Side-chain replacements in a nanobody against a phage tail assembly chaperone

A glutamine stands out among the leucines of a helical patch on the target, a phage tail assembly chaperone (TAC) family protein from Microbulbifer. The binder facing it is a nanobody. All structures and effects on binding here are computed, not measured.

Target, possibly one domain of the protein: MELTIESLQQQGAFSGPPVERAITWKQGEQELTATVYVRRLSYHSAVSDVAALRGEGDVIAGRIAACIVDVEGKPVFTPKDITGEADPERGPLNANLTQALLLEIGAVNNLGKTPSSVS

Starting nanobody: QVQLVESGGGLVQSGDSLRLSCTASGRLSEYYLSGWYRQAPGKRRELVADIWFTGNTNYADSVKGRFTISRDNTKDTVYLQMNSLKPEDTAVYYCNAGHVLTWEEYWGKGTQVTVSS

The two are predicted to dock like this:
């Protein structure tokens, strides 16, 4: 194809809007469900990944913060919300929810082989 | 390049214990999932145990209560403690891990475990 904005858009080369997904996780003995909006990986998520690899943050928390947004496209988390550094009394995000969010990011972006999951 | 190096295999008798180690060449904290698979002669490779970056674990039914998986991010190492070994546990044991940025799976070269009756 000829490299143009129109041809690239038709081929899905742009990230597009966030994708609505349902996630489920165990919290104690309860199974909770939430609606999340997942951004496809793009230039901006790549910049965040590089910063984390340079030691400027947690790689996994950075990936989640970059990709999980609300219905208006605004980030739900900072990386420090996830690690618990934002509020020591509140602490880190629930481990099962964190795992579910990361798996959903992988699924939406069609990344590699998904390991064994709880879903 | 990422490398996973297994150690701790060998020949033991039924009822003995062994501890396998898998050391990552990079930072293990960048892996969302790591674990152990095994393959006996003439059989398909099967999951033995895995451990998520959260600490959540899964075990094959055949090893539950006998094997324990753990990880130590300060040593970049995943361990498999194998107790009450049986001849049926005889296999090549492979370390496996998935990196969060690439979502690529990486495999070690394997370590032989042989359990004599």
């Amino acid at each position: 194809m000829e490299l143009t904005i129109e041809s690239l858009q038709q081929q899905g080369a742009f990230s597009g809007p966030p994708v609505e997904r349902a996630i489920t996780w165990k919290q104690g003995e309860q199974e909770l469900t939430a609606t999340v909006y997942v951004r496809r990986l793009s230039y901006h998520s790549a910049v965040s990944d590089v910063a984390a690899l340079r030691g400027e943050g947690d790689v996994i928390a950075g990936r989640i913060a970059a990709c999980i947004v609300d219905v208006e496209g605004k980030p739900v988390f900072t990386p420090k919300d996830i690690t618990g550094e934002a509020d020591p009394e509140r602490g880190p995000l629930n481990a099962n929810l964190t795992q579910a969010l990361l798996l959903e990011i992988g699924a939406v972006n069609n990344l590699g082989k998904t390991p064994s999951s709880v879903s | 390049q990422v490398q996973l190096v297994e150690s701790g295999g060998g020949l033991v008798q039924s009822g003995d214990s062994l501890r396998l180690s898998c050391t990552a060449s990079g930072r293990l904290s960048e892996y969302y999932l790591s674990g152990w698979y095994r393959q006996a002669p003439g059989k398909r490779r099967e999951l033995v145990a895995d451990i998520w970056f959260t600490g959540n674990t899964n075990y094959a039914d055949s090893v539950k209560g006998r094997f324990t998986i753990s990880r130590d991010n300060t040593k970049d190492t995943v361990y498999l403690q194998m107790n009450s070994l049986k001849p049926e546990d005889t296999a090549v044991y492979y370390c496996n891990a998935g990196h969060v940025l690439t979502w690529e799976e990486y495999w070690g070269k394997g370590t032989q475990v042989t359990v004599s009756s």

Numbering runs sequentially along each chain, not by an antibody scheme. Replacements are always in the binder, and target residues are marked as such.

At the start, the binder's CDR2 loop surrounds that glutamine, target Gln99. CDR3 covers greasy ground that includes target Leu53, Val59 and Leu102, while CDR1 reaches target Leu102 and Pro115. The starting design is the first running best.

Q: In trial 1, what does W103E in CDR3 do?

A: The variant is a poorer predicted binder and is dropped. Trp103 lies against target Leu102, Leu103, Gly106 and Leu111, whereas the glutamate variant cannot be placed reliably. A small, charged side chain is probably a poor cover for this nonpolar surface.

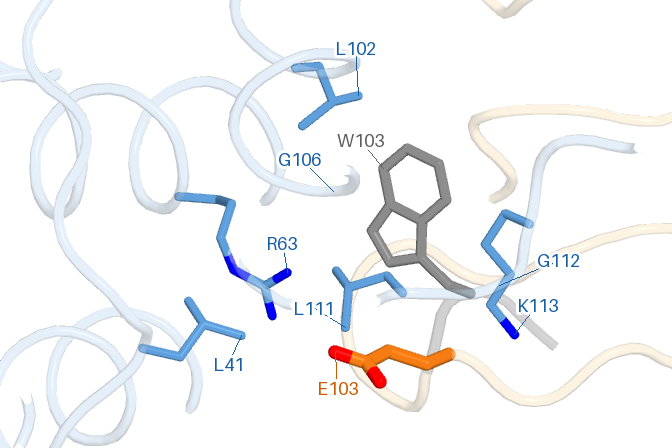
W103E near target Leu102, Gly106 and Leu111, with the old side chain gray, the new one orange and target residues blue. Only one of the repeated predictions is pictured each time, with dashes for its possible hydrogen bonds; the text counts only contacts that most of the models share.

Q: Trial 2 combines N56P in CDR2 with L101I in CDR3. What follows?

A: Binding is less likely, by the model, so neither stays. Asn56 hydrogen-bonds to target Asn96 and Gln99, and Leu101 rests against target Asp49, Leu53 and Val59. The variant's placement is uncertain. Proline lacks asparagine's amide and isoleucine branches nearer the backbone, so either could be responsible.

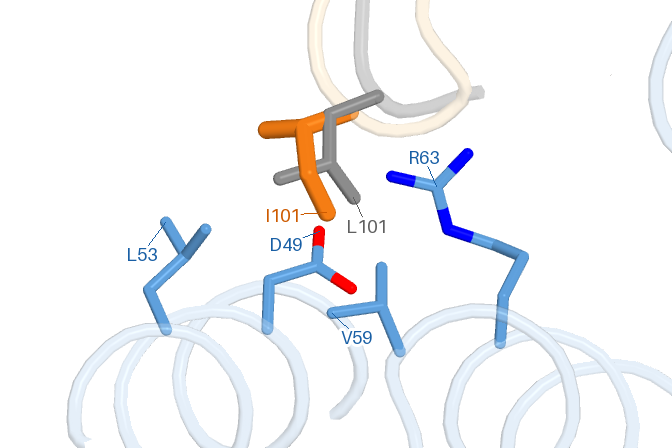
L101I beside target Asp49, Leu53, Val59 and Arg63.

Q: How does V100L in CDR3 fare in trial 3?

A: It gives a far poorer predicted binder, and valine stays. Val100 nestles against target Val59, Ile60 and Leu102, its backbone hydrogen-bonded to target Arg63. With leucine, no dependable arrangement emerges. Both are hydrophobic, which suggests the space is too tight for a longer side chain.

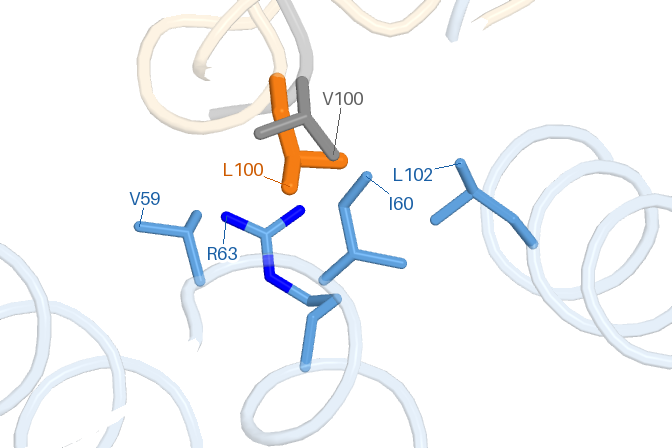
V100L among target Val59, Ile60, Arg63 and Leu102.

Q: Trial 4 makes Y31F/Y32W in CDR1. What is the result?

A: This design is more likely to bind, by the model, and becomes the running best. Tyr32 touches target Leu102 and Pro115 and hydrogen-bonds to the backbone of target Lys113; Trp32 instead covers target Leu102 and Leu103. Tyr31 has no lasting contact, while Phe31 grazes target Ile60. Binder Arg27 gains a hydrogen bond to the backbone of target Leu53, and Thr54 and Asn56 settle against target Gln99. The broad indole plausibly suits the leucines, but neither replacement can claim sole credit.

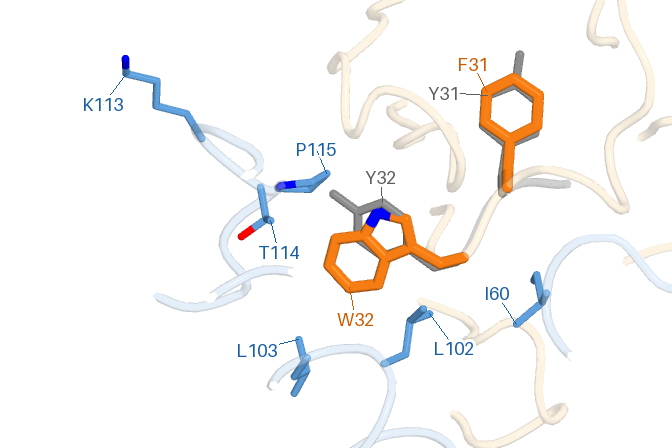
Y31F/Y32W with target Ile60, Leu102, Leu103, Lys113 and Pro115.

Q: What comes of F31L, in the same loop, in trial 5?

A: The result is a poorer predicted binder, so Phe31 remains. Leucine loses the light touch on target Ile60. Binder Val100 picks up target Val59, but its hydrogen bond to target Arg63 disappears, as does that of Arg27. The phenyl ring may help position the neighbouring loops.

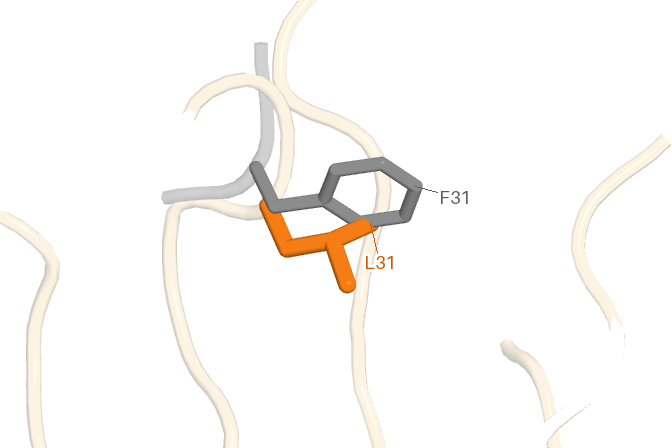
F31L, with no target residue close enough to draw.

Q: And S29L/F31W, both in CDR1, in trial 6?

A: The pair is less likely to bind, by the model, and is discarded. Both positions stop brushing target Ile60, and the binder shifts. Glu105 meets target Lys113, but Arg27 and Val100 lose their hydrogen bonds, and Val100 leaves target Leu102. Added bulk at either position may disturb the loop.

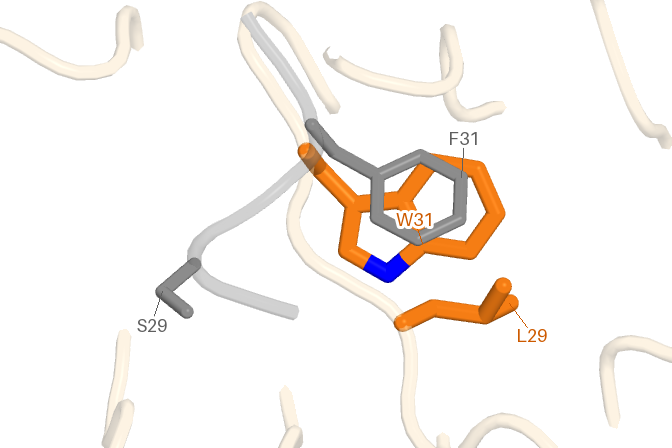
S29L/F31W, with the old binder laid onto the new pose and no target residue near enough to draw.

Q: Trial 7 makes N96Q at the base of the binder's CDR3. Does it matter?

A: The variant is about as likely to bind, by the model, and is not adopted. Neither amide holds a contact with the target, which may be why the extra methylene is tolerated.

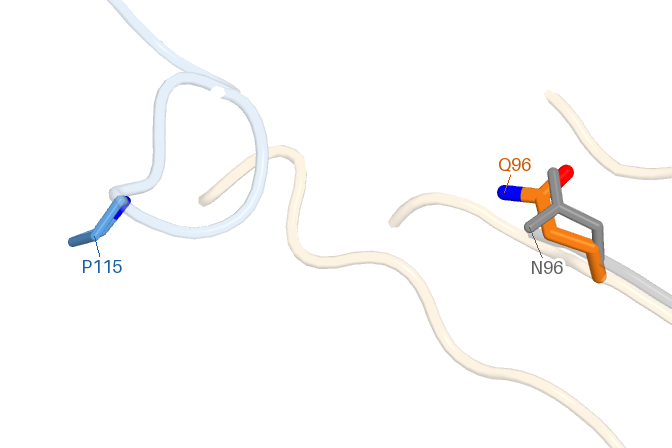
N96Q in the binder, with target Pro115.

Q: Where does W52F/N56S in CDR2 lead in trial 8?

A: It yields a poorer predicted binder and is set aside. Phe52 keeps tryptophan's contacts with target Gln99 and Leu103, and Val100 gains target Val59. Ser56, however, only skims target Gln99, without asparagine's hydrogen bonds to it and to target Asn96. Serine's short reach is a likely cause, though the smaller ring may contribute.

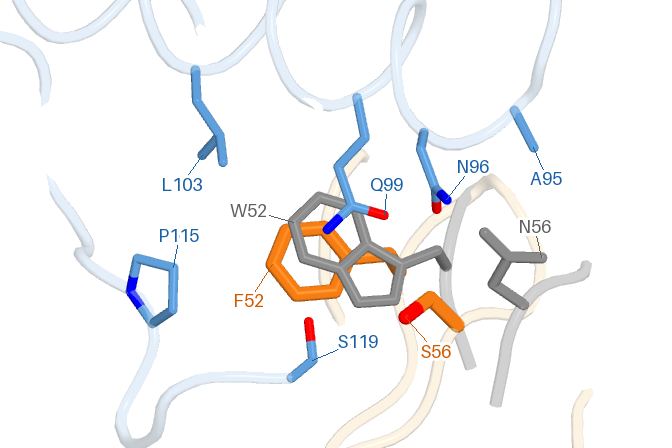
W52F/N56S near target Asn96, Gln99 and Leu103.

Q: What is the effect of R27K in CDR1 in trial 9?

A: This is an about equally good predicted binder, and Arg27 stays. Lysine gives up arginine's packing and hydrogen bond with target Leu53, while binder Leu33 gains target Pro115. Either the new contact compensates or the arginine contributes little.

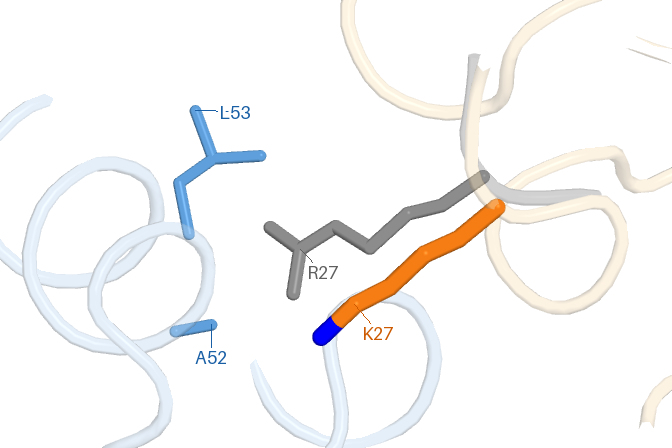
R27K beside target Ala52 and Leu53.

Q: Trial 10 makes L101F in CDR3. How does it compare?

A: It is a better predicted binder and takes over as the running best. Like leucine, Phe101 lies against target Asp49, Leu53 and Val59, with a backbone hydrogen bond to target Arg63. As the partners are unchanged, the gain may come from a larger, flatter side chain covering them more fully.

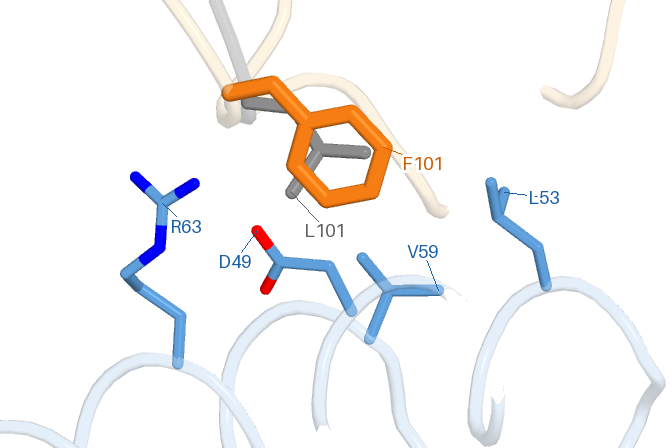
L101F with target Asp49, Leu53, Val59 and Arg63.

Q: Trial 11 pairs D50R in CDR2 with G98I in CDR3. What happens?

A: By the model, binding is more likely, and both join the running best. Neither position steadily touches the target before or after, although binder Trp32 regains its contact with target Leu103. The contacts do not really explain the result. Reversing a charge or stiffening CDR3 might act indirectly.

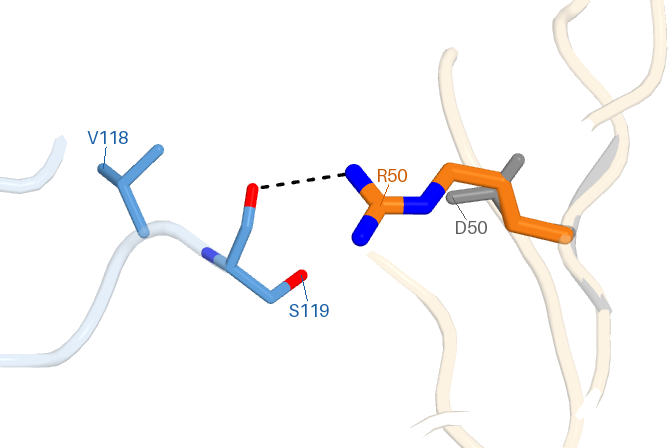
D50R with target Val118 and Ser119.

Q: What does F53W/T54S in CDR2 bring in trial 12?

A: The design is far less likely to bind, by the model, and is dropped. Trp53 meets the same target residues as phenylalanine: Ile60, Thr98, Gln99 and Leu102. Ser54 keeps threonine's hydrogen bond to target Gln99 but loses its packing there and against target Ala95. The missing methyl, crowding by the indole, or both could be the cause.

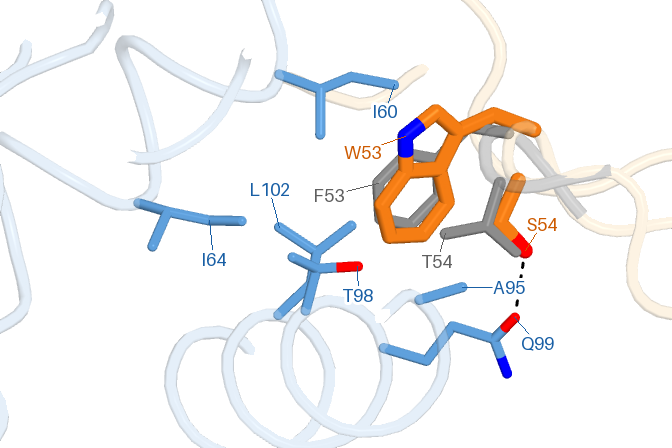
F53W/T54S among target Ile60, Ala95, Thr98, Gln99 and Leu102.

Q: Trial 13 restores two starting residues with R50D/F101L. How does that go?

A: The reversal makes a poorer predicted binder, so Arg50 and Phe101 stay. Position 50 still has no steady partner. Leu101 retains the ring's contacts and adds packing against target Arg63, while binder Trp103 gains target Gly112. These additions do not explain the decline, which agrees with trial 10 but could also involve position 50.

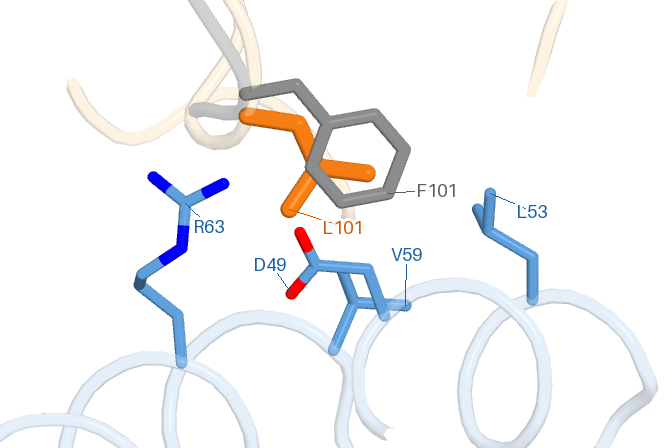
F101L beside target Asp49, Leu53, Val59 and Arg63.

Q: In trial 14, what follows from T54M in CDR2 with T102M in CDR3?

A: This is a much poorer predicted binder, and neither is kept. Met54 touches target Ala95 but loses threonine's packing and hydrogen bond with target Gln99. Binder Met102 leans on target Leu111, where threonine skims it and target Gly112. Binder Arg27 and Asn56 lose their hydrogen bonds to target Leu53 and Asn96, respectively, and Trp103 leaves target Leu102. The lost hydroxyl at position 54 is a plausible cause, though it is not isolated here.

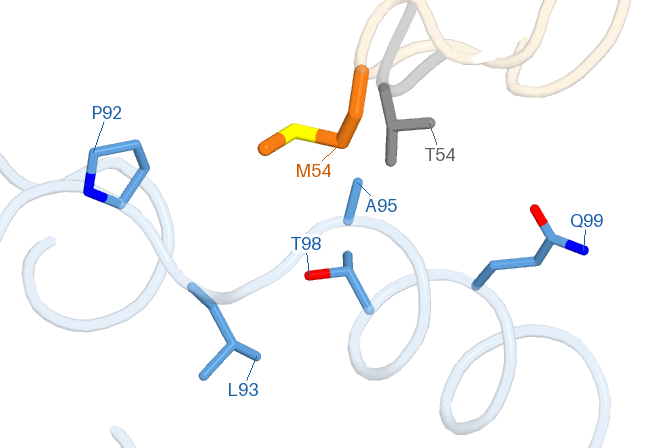
T54M near target Ala95, Thr98 and Gln99.

Q: Trial 15 makes T54I alone. What does the model say?

A: Binding is predicted to be far less likely, and Thr54 stays. Isoleucine preserves the packing against target Ala95 and Gln99 but cannot form threonine's hydrogen bond. Binder Asn56 also loses its bonds to target Asn96 and Gln99, and Trp52 leaves target Leu103, although Arg27 gains a bond to the backbone of target Ala52. Together with the serine and methionine variants, this suggests that the position needs a compact side chain with both a hydroxyl and a methyl.

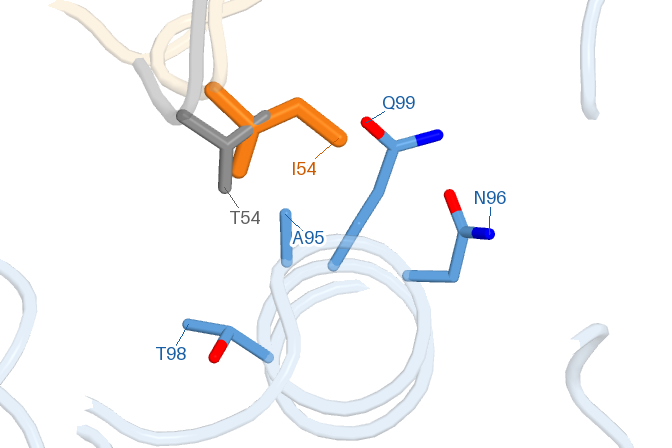
T54I with target Ala95, Asn96, Thr98 and Gln99.

Q: What does trial 16 show for W32D in CDR1 with E105L in CDR3?

A: The pair is far less likely to bind, by the model, and is discarded. Trp32 covers target Leu102 and Leu103, Glu105 has no stable contact, and the variant cannot be positioned with confidence. Putting a carboxylate against leucines is the likelier problem, but E105L may share the blame.

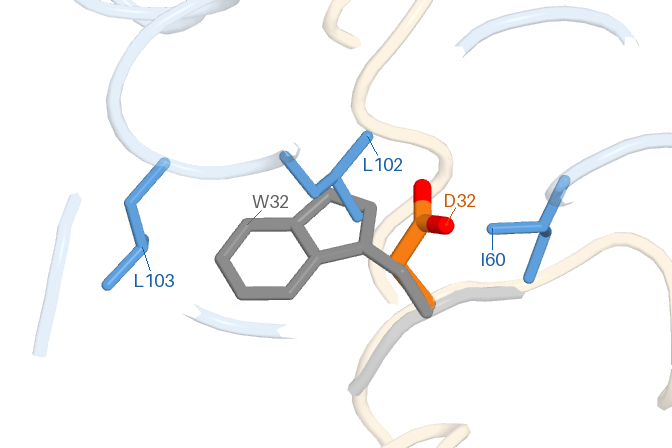
W32D near target Ile60, Leu102 and Leu103, with the variant laid onto the earlier design's pose.

The overall best is the design from trial 11, carrying Y31F/Y32W/D50R/G98I/L101F. It is a far better predicted binder than the start, with a confidently modelled interface.

Final nanobody: QVQLVESGGGLVQSGDSLRLSCTASGRLSEFWLSGWYRQAPGKRRELVARIWFTGNTNYADSVKGRFTISRDNTKDTVYLQMNSLKPEDTAVYYCNAIHVFTWEEYWGKGTQVTVSS

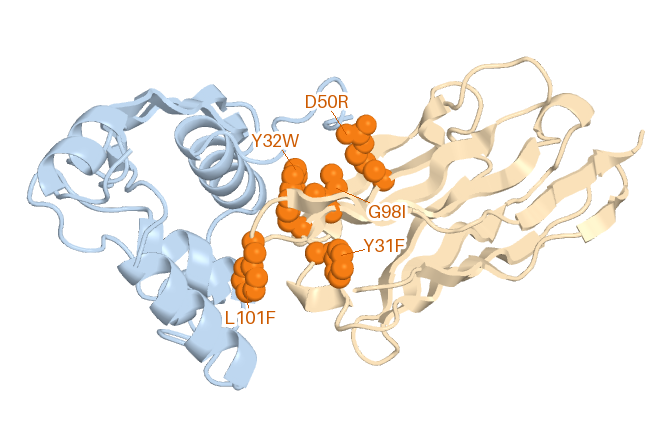
The whole final complex, with the target pale blue, the binder pale orange and side chains that differ from the start as orange spheres.

For this target, the predictions favor hydrophobic cover beside a precise polar patch. On the binder, that means Trp32 and Trp103 over target Leu102 and Leu103, Phe53 against target Ile60 and Leu102, and Phe101 over target Leu53 and Val59. Position 100 suits a small valine, with the backbone there and at 101 hydrogen-bonding to target Arg63. Around target Gln99, the predictions favor Trp52 for packing and Thr54 and Asn56 for hydrogen bonds. Phe31 is worth retaining despite little direct contact, as is the pair Arg50 and Ile98.

The predictions argue against acidic side chains facing the target's leucines, a longer side chain at binder position 100, and replacements that give up the hydrogen bonds to target Gln99.